The target is a DUF1843 domain-containing protein from a Verrucomicrobiales bacterium. Its binding site is mostly helical, spanning roughly its middle and its C-terminal stretch, with a short loop at one edge.

Target sequence: MTDSEQAALTGALQQLGVPANKAHDMAAQLDKRAHQLAEQDGRTHQDALLHLLQLMKTAHDERQQS

The binder is an antibody Fv, starting as: VH: QVQLVQSGAEVKKPGSSVKVSCKASGYTLNFYTIEWVRQAPGQGLEWMGIIRPVWDTIDYNQRFKGRVTITADESTSTAYMELSSLRSEDTAVYYCARSLILDEYSQNLWGQGTLVTVSS VL: DIVMTQTPLSLSVTPGQPASISCRSSQSLVNKYGINRLHWYLQKPGQSPQLLIYEASNRFSGVPDRFSGSGSGTDFTLKISRVEAEDVGVYYCMQNLGGLSTFGQGTKLEIK

Co-folded model of the target and the binder:
């Protein structure tokens, strides 16, 4: 993952409510998990990453509505 | 590989507190969430609360709000549940479990359970 | 609070016969994305609970295809097409809509 991609993913995580002091490390973990899912499911890394981001968005939105 | 290992059984007196630990191995705690569930002898499952290290958020079942405190130490990958002002009806097996919220393709993992007996 | 009601509370089944367990919630479990936030667990004797079905109808990895889930909104069903001896235990439905969770009372399944 390039520095530009890392920064973009870190920013997206912060928009999903991830604290700034955690977002950089969590971007790295999310990228690693996306590679694992891509291998498991035969989808692209980008598709796996977008899927994980959607799961996080869903969980974030659900808590805000409780 | 991937496990949740809980602290051992405890015997407590009414009015005291208990703190149960739940150590994650094989993954980092800060990406996933941990829920706490208890089961009294011969009874069903009762949800107690959740900690979400990803967002630094905690929510409790209102039946326990005021008596239960859930925390996590991300440096040791360990979550804790503390129940205060213990009563005999708090005698139960206490489970920690990894939540389905962030990654439904991962195994849903439960700890082995911790028996807490509250007796005079 | 969302109340989860299971029926029956106990079920005795001849091996090879089907079984059906109902779960009803006091409110709709559909989130804003159209997903039912209803899950099924099995607790075998002496074990921790294990996930069977997530989001009403999806079998978790490794769960035999004789298990199926259906339903939407407030009414959900777990079916076992042919009960086997290893299926004994207590079945729980669980909702996690809004990040707060509630279990049903449980349904004990026995072989007769």
């Amino acid at each position: 993952m390039t520095d530009s991609e890392q920064a973009a993913l870190t920013g997206a995580l912060q928009q999903l409510g991830v604290p700034a002091n955690k977002a950089h490390d969590m971007a790295a973990q999310l990228d690693k998990r996306a590679h694992q899912l891509a291998e498991q499911d035969g989808r692209t890394h980008q598709d796996a990453l977008l899927h994980l981001l959607q799961l996080m968005k869903t969980a974030h939105d659900e808590r805000q509505q409780s | 590989q991937v496990q949740l290992v809980q602290s051992g059984a405890e015997v407590k007196k009414p009015g005291s507190s208990v703190k149960v630990s739940c150590k994650a191995s094989g993954y980092t705690l800060n990406f996933y969430t941990i829920e706490w569930v208890r089961q009294a002898p011969g009874q069903g499952l009762e949800w107690m609360g959740i900690i979400r290290p990803v967002w630094d958020t905690i929510d409790y079942n209102q039946r326990f709000k005021g008596r239960v405190t859930i925390t996590a130490d991300e440096s040791t990958s360990t979550a804790y549940m503390e129940l205060s002002s213990l009563r005999s009806e708090d005698t139960a097996v206490y489970y920690c479990a990894r939540s389905l919220i962030l990654d439904e393709y991962s195994q849903n993992l439960w700890g082995q359970g911790t028996l807490v007996t509250v007796s005079s | 609070d969302i109340v989860m009601t299971q029926t029956p509370l106990s079920l005795s089944v001849t091996p090879g016969q089907p079984a059906s367990i109902s779960c009803r919630s006091s409110q709709s479990l559909v989130n804003k994305y159209g997903i039912n936030r209803l899950h099924w667990y099995l607790q075998k004797p002496g074990q921790s609970p294990q996930l069977l079905i997530y989001e009403a109808s999806n079998r978790f990895s490794g769960v035999p295809d004789r298990f199926s889930g259906s339903g939407s909104g407030t009414d959900f069903t777990l079916k076992i097409s042919r009960v086997e001896a290893e299926d004994v235990g207590v079945y729980y439905c669980m909702q996690n809509l809004g990040g707060l969770s509630t279990f049903g009372q449980g349904t004990k399944l026995e072989i007769k």

Every structure and binding outcome here comes from computation, not experiment. Numbering runs sequentially along each chain rather than by an antibody scheme. Each step mutates the parent, the best design so far, and is compared with it.

## Step 1: heavy-chain I58L, light-chain N31P

Heavy-chain Ile58 only grazes target Arg63, while light-chain Asn31 rests against target Glu62 and hydrogen-bonds to it. With both mutations, predicted affinity falls sharply, and the parent stays. The variant cannot be placed reliably on the target. Proline lacks the hydrogen-bonding amide and may distort the loop, but neither mutation is tested alone.

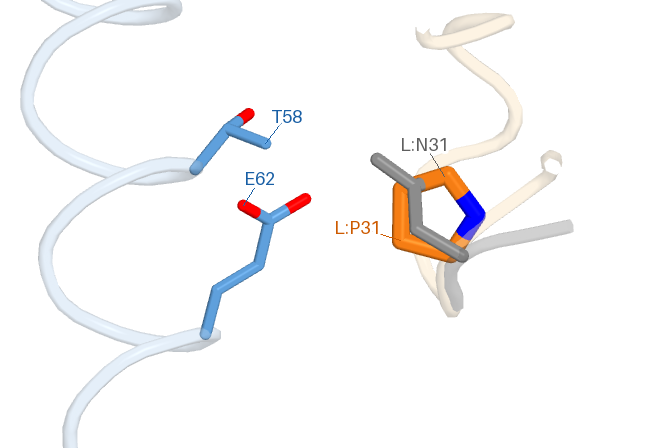
Light-chain N31P near target Thr58 and Glu62, with the old side chain gray, the new one orange and target residues blue. Here and below, any dashes link polar atoms that lie close in one sampled model; the text follows the consensus of the predictions, so the two can differ.

## Step 2: heavy-chain D56Q

Heavy-chain Asp56, in CDR-H2, lies against target Pro19 and forms a salt bridge with Lys22. Glutamine is predicted to diminish binding greatly and is dropped. No dependable model of the complex emerges, but a neutral amide cannot form a salt bridge, so the charge probably matters.

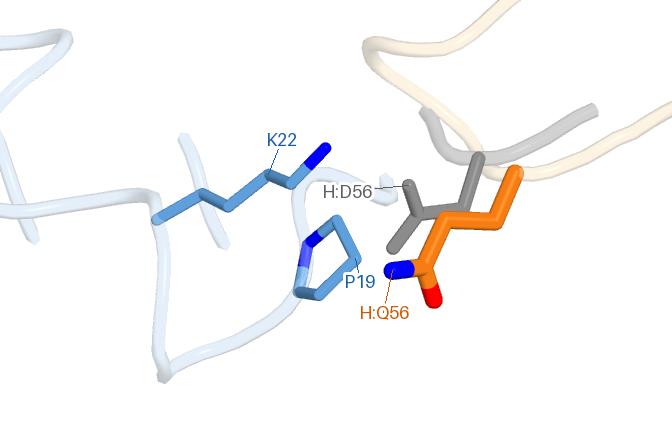
Heavy-chain D56Q beside target Pro19 and Lys22.

## Step 3: light-chain Y33G

In CDR-L1, light-chain Tyr33 hydrogen-bonds to target Lys57 and Asp61 and covers Thr58. Predicted affinity falls steeply with glycine, so tyrosine stays. Glycine makes no lasting contact, and heavy-chain Asp59 loses its salt bridge to target Arg63. The likely cost is removing the ring's packing and its hydroxyl at once.

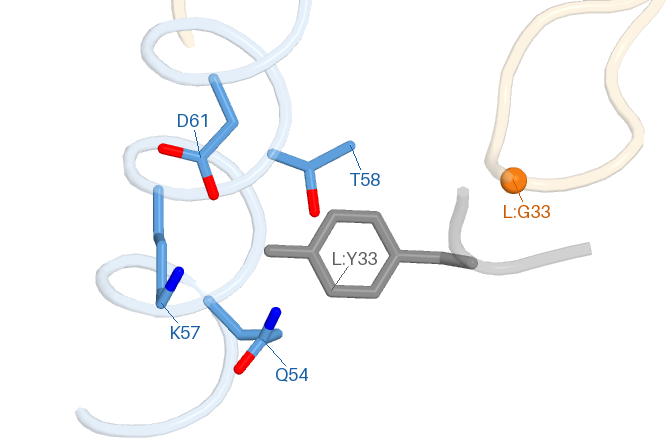
Light-chain Y33G with target Gln54, Lys57, Thr58 and Asp61.

## Step 4: heavy-chain N30S, light-chain R37H

Heavy-chain Asn30 touches target Met26, and light-chain Arg37 forms a salt bridge with target Glu62. Together the mutations are predicted to diminish binding severely, and neither is kept. The bound arrangement is uncertain. Histidine, shorter and mostly neutral, would replace the salt bridge poorly, though serine may share the blame.

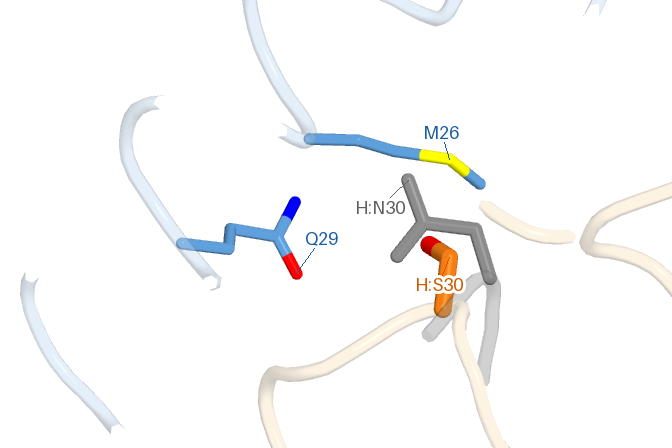
Heavy-chain N30S near target Met26 and Gln29.

## Step 5: heavy-chain N30L

Heavy-chain Asn30, the CDR-H1 neighbor of target Met26, now changes alone. Predicted affinity is essentially unchanged, and the parent stands. Leucine keeps that contact and also reaches target Lys22. The amide appears dispensable, yet extra hydrophobic contact brings no evident reward.

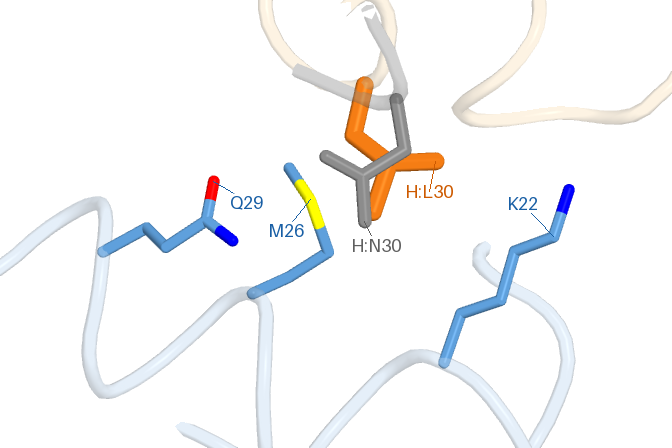
Heavy-chain N30L with target Lys22, Met26 and Gln29.

## Step 6: heavy-chain L102K

Heavy-chain Leu102, in CDR-H3, sits against target Met56. Lysine is predicted to diminish binding and is set aside. It contacts target Leu55 instead, and heavy-chain Asp103 loses its salt bridge to target Arg33. A charged side chain probably suits this nonpolar patch less well.

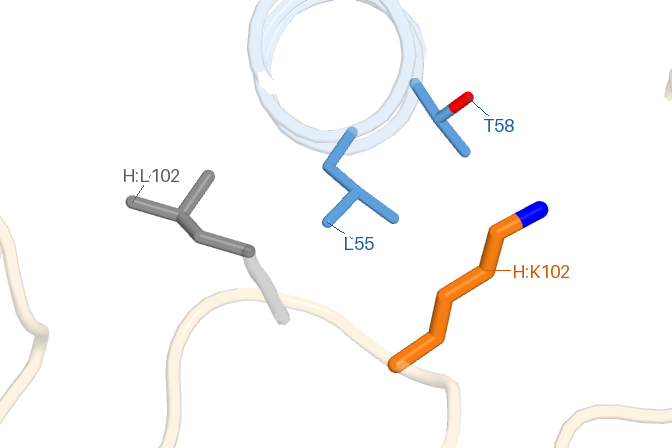
Heavy-chain L102K near target Leu55 and Thr58, with the old binder laid onto the new pose.

## Step 7: heavy-chain D56L, light-chain N96Y

Heavy-chain Asp56 pairs with target Lys22 beside Pro19, while light-chain Asn96, in CDR-L3, only brushes target Glu62. Predicted affinity falls far below that of the parent, which is retained. There is no trustworthy structure to inspect. Losing the aspartate's charge would fit step 2, although the bulky tyrosine may also contribute.

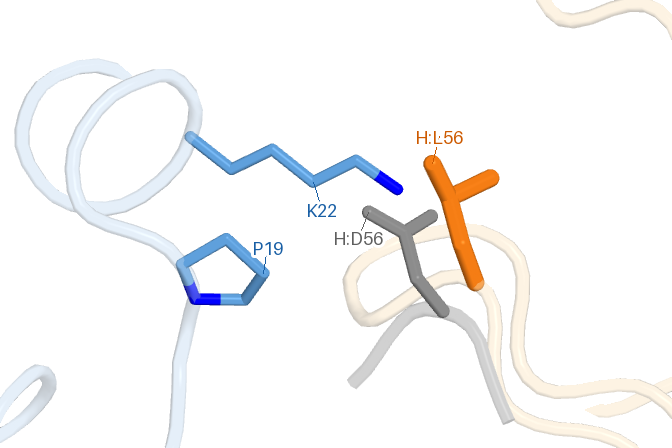
Heavy-chain D56L near target Pro19 and Lys22, with the variant laid onto the parent's pose.

## Step 8: heavy-chain N30R, light-chain K32S

Heavy-chain Asn30 contacts target Met26, and light-chain Lys32 makes a salt bridge with target Asp61. This pair of mutations is predicted to diminish binding greatly and is discarded. Without a reliable complex, the cause stays open: arginine could crowd the site or repel target Lys22, while serine gives up a salt bridge.

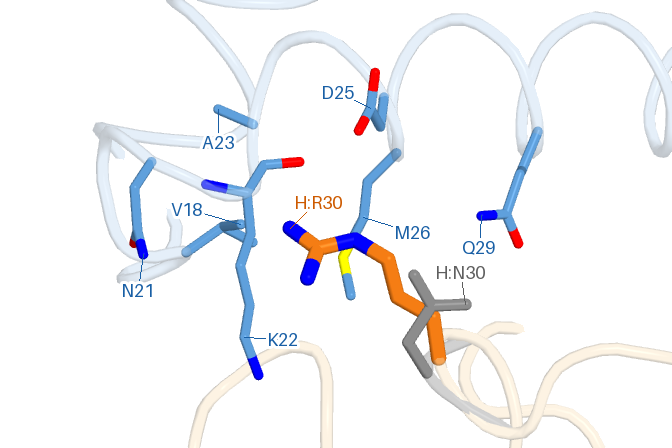
Heavy-chain N30R near target Lys22, Asp25, Met26 and Gln29, with the variant laid onto the parent's pose.

## Step 9: heavy-chain L100D, light-chain G98R

Heavy-chain Leu100, in CDR-H3, has no stable target contact, and light-chain Gly98, in CDR-L3, makes a backbone hydrogen bond to target Ser66. Predicted affinity rises, and the double mutant becomes the parent.

Heavy-chain Asp100 takes over from Asp103 as the salt-bridge partner of target Arg33, which heavy-chain Leu102 now touches too. Light-chain Arg98 only skims target Glu62, Arg63 and Gln65, and heavy-chain Asp59 loses its bridge to target Arg63. A better-placed acid is a plausible explanation, but the two mutations' effects cannot be separated.

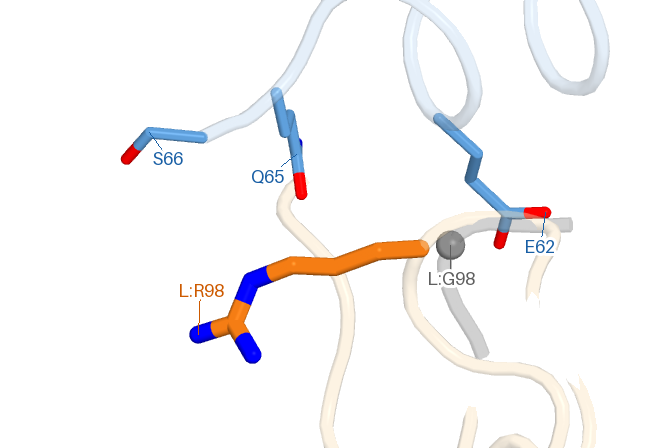
Light-chain G98R with target Glu62, Gln65 and Ser66.

## Step 10: light-chain K32S

Light-chain Lys32 pairs with target Asp61 but also lies near the positive target Lys57. On its own, serine is predicted to boost binding, and it is carried forward. It hydrogen-bonds to target Gln65, and that bond plus relief from repulsion apparently outweighs the lost salt bridge. This casts suspicion on heavy-chain N30R in step 8, though the parent there is different.

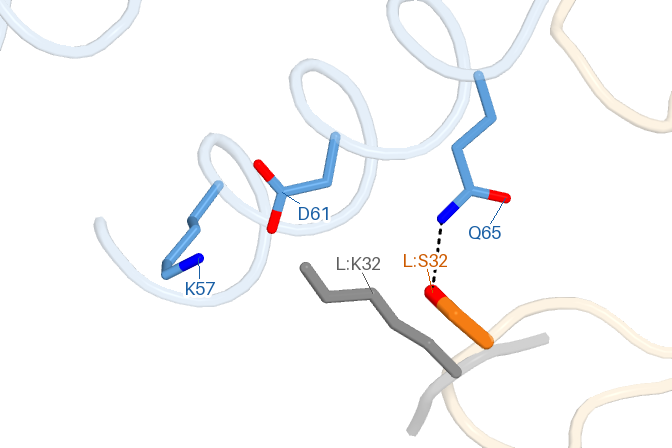
Light-chain K32S with target Lys57, Asp61 and Gln65.

## Step 11: heavy-chain S106A

Heavy-chain Ser106, in CDR-H3, makes no persistent contact with the target. Predicted affinity holds about level, so serine stays. Alanine does not engage the target either, and the hydroxyl seems to matter little.

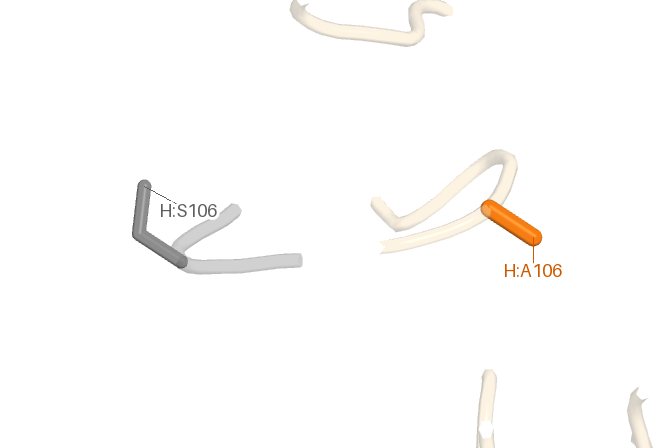
Heavy-chain S106A, with the old binder laid onto the new pose and no target residue close enough to draw.

## Step 12: heavy-chain W55Y

Heavy-chain Trp55, in CDR-H2, hydrogen-bonds to the backbone of target Leu16 and spreads across Gly17, Val18, Ala59, His60 and Arg63. With tyrosine, predicted affinity falls, and the parent is kept. The smaller ring gains target Met56 but loses Ala59, His60 and the hydrogen bond. The indole's breadth and NH group probably suit the space between loop and helix better.

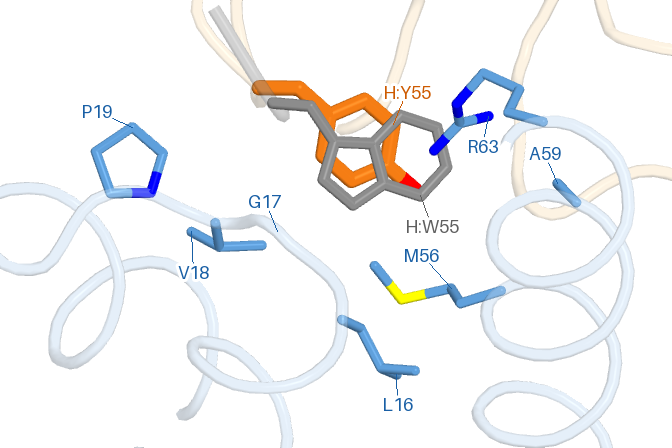
Heavy-chain W55Y among target Leu16, Gly17, Val18, Met56, Ala59 and Arg63.

## Step 13: heavy-chain F31Y

Heavy-chain Phe31, in CDR-H1, nestles among target Met26, Gln29, Leu30 and Met56. Adding a hydroxyl is predicted to diminish binding sharply, so phenylalanine stays. Tyrosine trades target Gln29 and Met56 for Arg33, and heavy-chain Trp55 loses target Ala59 and His60. This largely hydrophobic pocket seems to have little room for a polar tip.

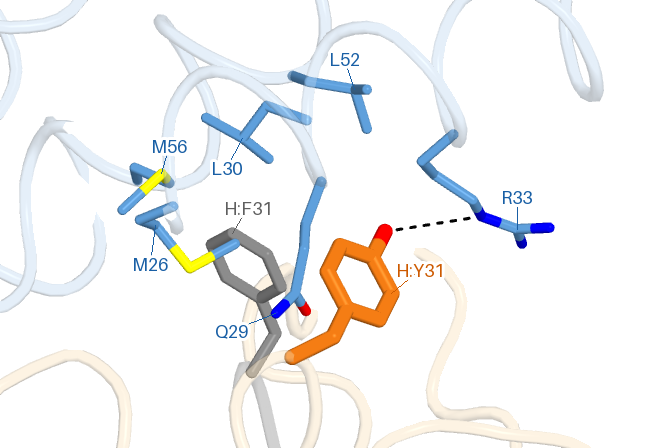
Heavy-chain F31Y among target Met26, Gln29, Leu30, Arg33, Leu52 and Met56.

## Step 14: heavy-chain E104T

Heavy-chain Glu104, in CDR-H3, touches target His51 and Leu55 in the starting design but has no steady partner in the parent. Threonine is predicted to boost binding and is adopted. It makes no steady contact either, so any explanation is indirect. Heavy-chain Tyr105 now meets target Ala59, heavy-chain Trp55 exchanges target Arg63 for Met56, and heavy-chain Asp59 regains its salt bridge to target Arg63. The loops may simply settle better.

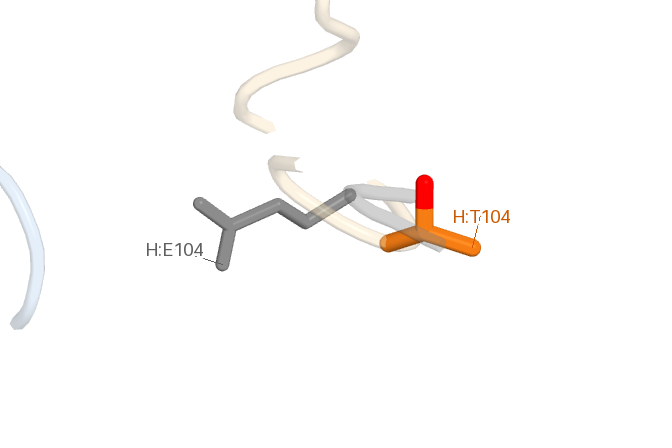
Heavy-chain E104T, with no target residue close enough to draw.

## Step 15: light-chain N31K

Light-chain Asn31 still hydrogen-bonds to target Glu62. Predicted affinity falls steeply with lysine, which is not kept. Lysine touches target Glu62 and Gln65 without a hydrogen bond or salt bridge. Light-chain Tyr33 also loses its bond to target Asp61, and heavy-chain Asp59 its bridge to target Arg63. The short amide's geometry seems to count for more than opposite charge, consistent with step 1.

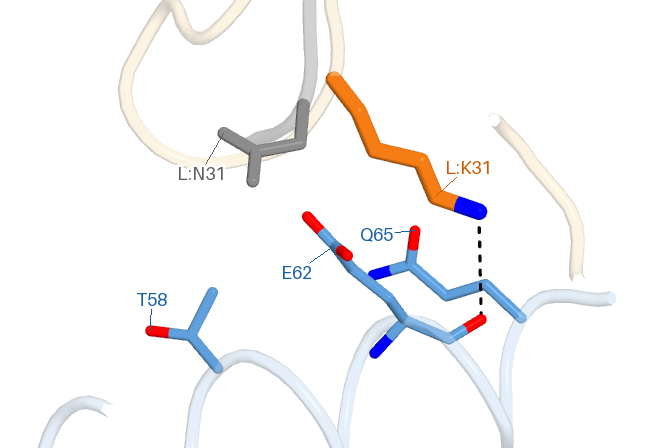
Light-chain N31K with target Thr58, Glu62 and Gln65.

## Step 16: heavy-chain L102K

In the current parent, heavy-chain Leu102 is surrounded by target Leu30, Arg33, Leu52 and Met56. Here lysine is predicted to diminish binding greatly, and leucine stays. Of those contacts, lysine keeps only target Arg33. The penalty exceeds that of step 6, probably because there is now more hydrophobic packing to lose.

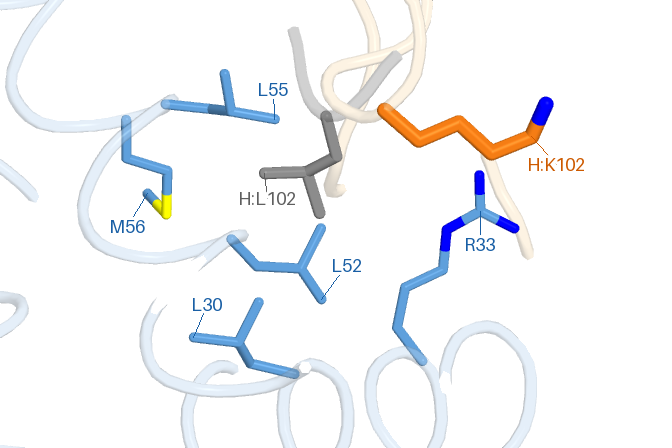
Heavy-chain L102K among target Leu30, Arg33, Leu52, Leu55 and Met56.

## What the predictions favor

The best design is the one from step 14, carrying heavy-chain L100D and E104T with light-chain K32S and G98R. Its predicted affinity is far above the starting design's, and its interface is modelled with confidence.

Final sequence: VH: QVQLVQSGAEVKKPGSSVKVSCKASGYTLNFYTIEWVRQAPGQGLEWMGIIRPVWDTIDYNQRFKGRVTITADESTSTAYMELSSLRSEDTAVYYCARSDILDTYSQNLWGQGTLVTVSS VL: DIVMTQTPLSLSVTPGQPASISCRSSQSLVNSYGINRLHWYLQKPGQSPQLLIYEASNRFSGVPDRFSGSGSGTDFTLKISRVEAEDVGVYYCMQNLRGLSTFGQGTKLEIK

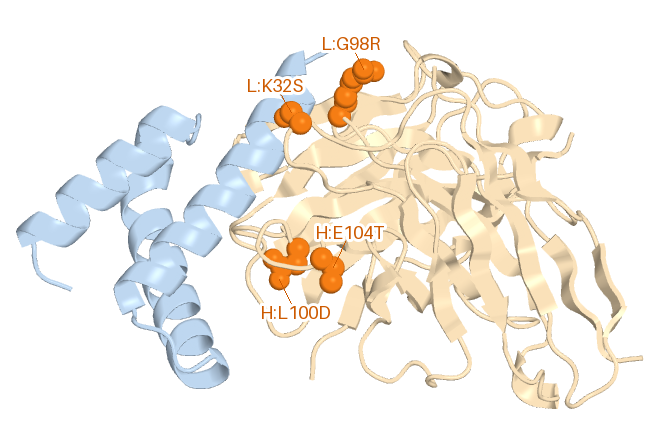
The final complex, with the target pale blue, the binder pale orange and side chains that differ from the start as orange spheres.

The predictions favor a closely fitted hydrophobic center: heavy-chain Phe31 and Leu102 against the patch around target Leu30 and Met56, and heavy-chain Trp55 spanning the target's loop and C-terminal helix. An added hydroxyl, a positive charge and a smaller ring, respectively, are disfavored at these positions.

Around that center, they favor well-placed polar partners. These include an acid at heavy-chain 56 for target Lys22, tyrosine at light-chain 33 for target Thr58 and Asp61, and asparagine at light-chain 31 for target Glu62. Light-chain Arg37, facing target Glu62, and heavy-chain Asp100, facing target Arg33, fit this pattern, though they, like light-chain Arg98, are tested only in paired mutations.

Small, neutral polar side chains are preferred to the original charged ones at light-chain 32, near target Lys57, and at heavy-chain 104. A nearby opposite charge is not enough to justify a charged residue: the predictions favor avoiding lysine where it approaches another positive group or displaces a well-fitted hydrogen bond.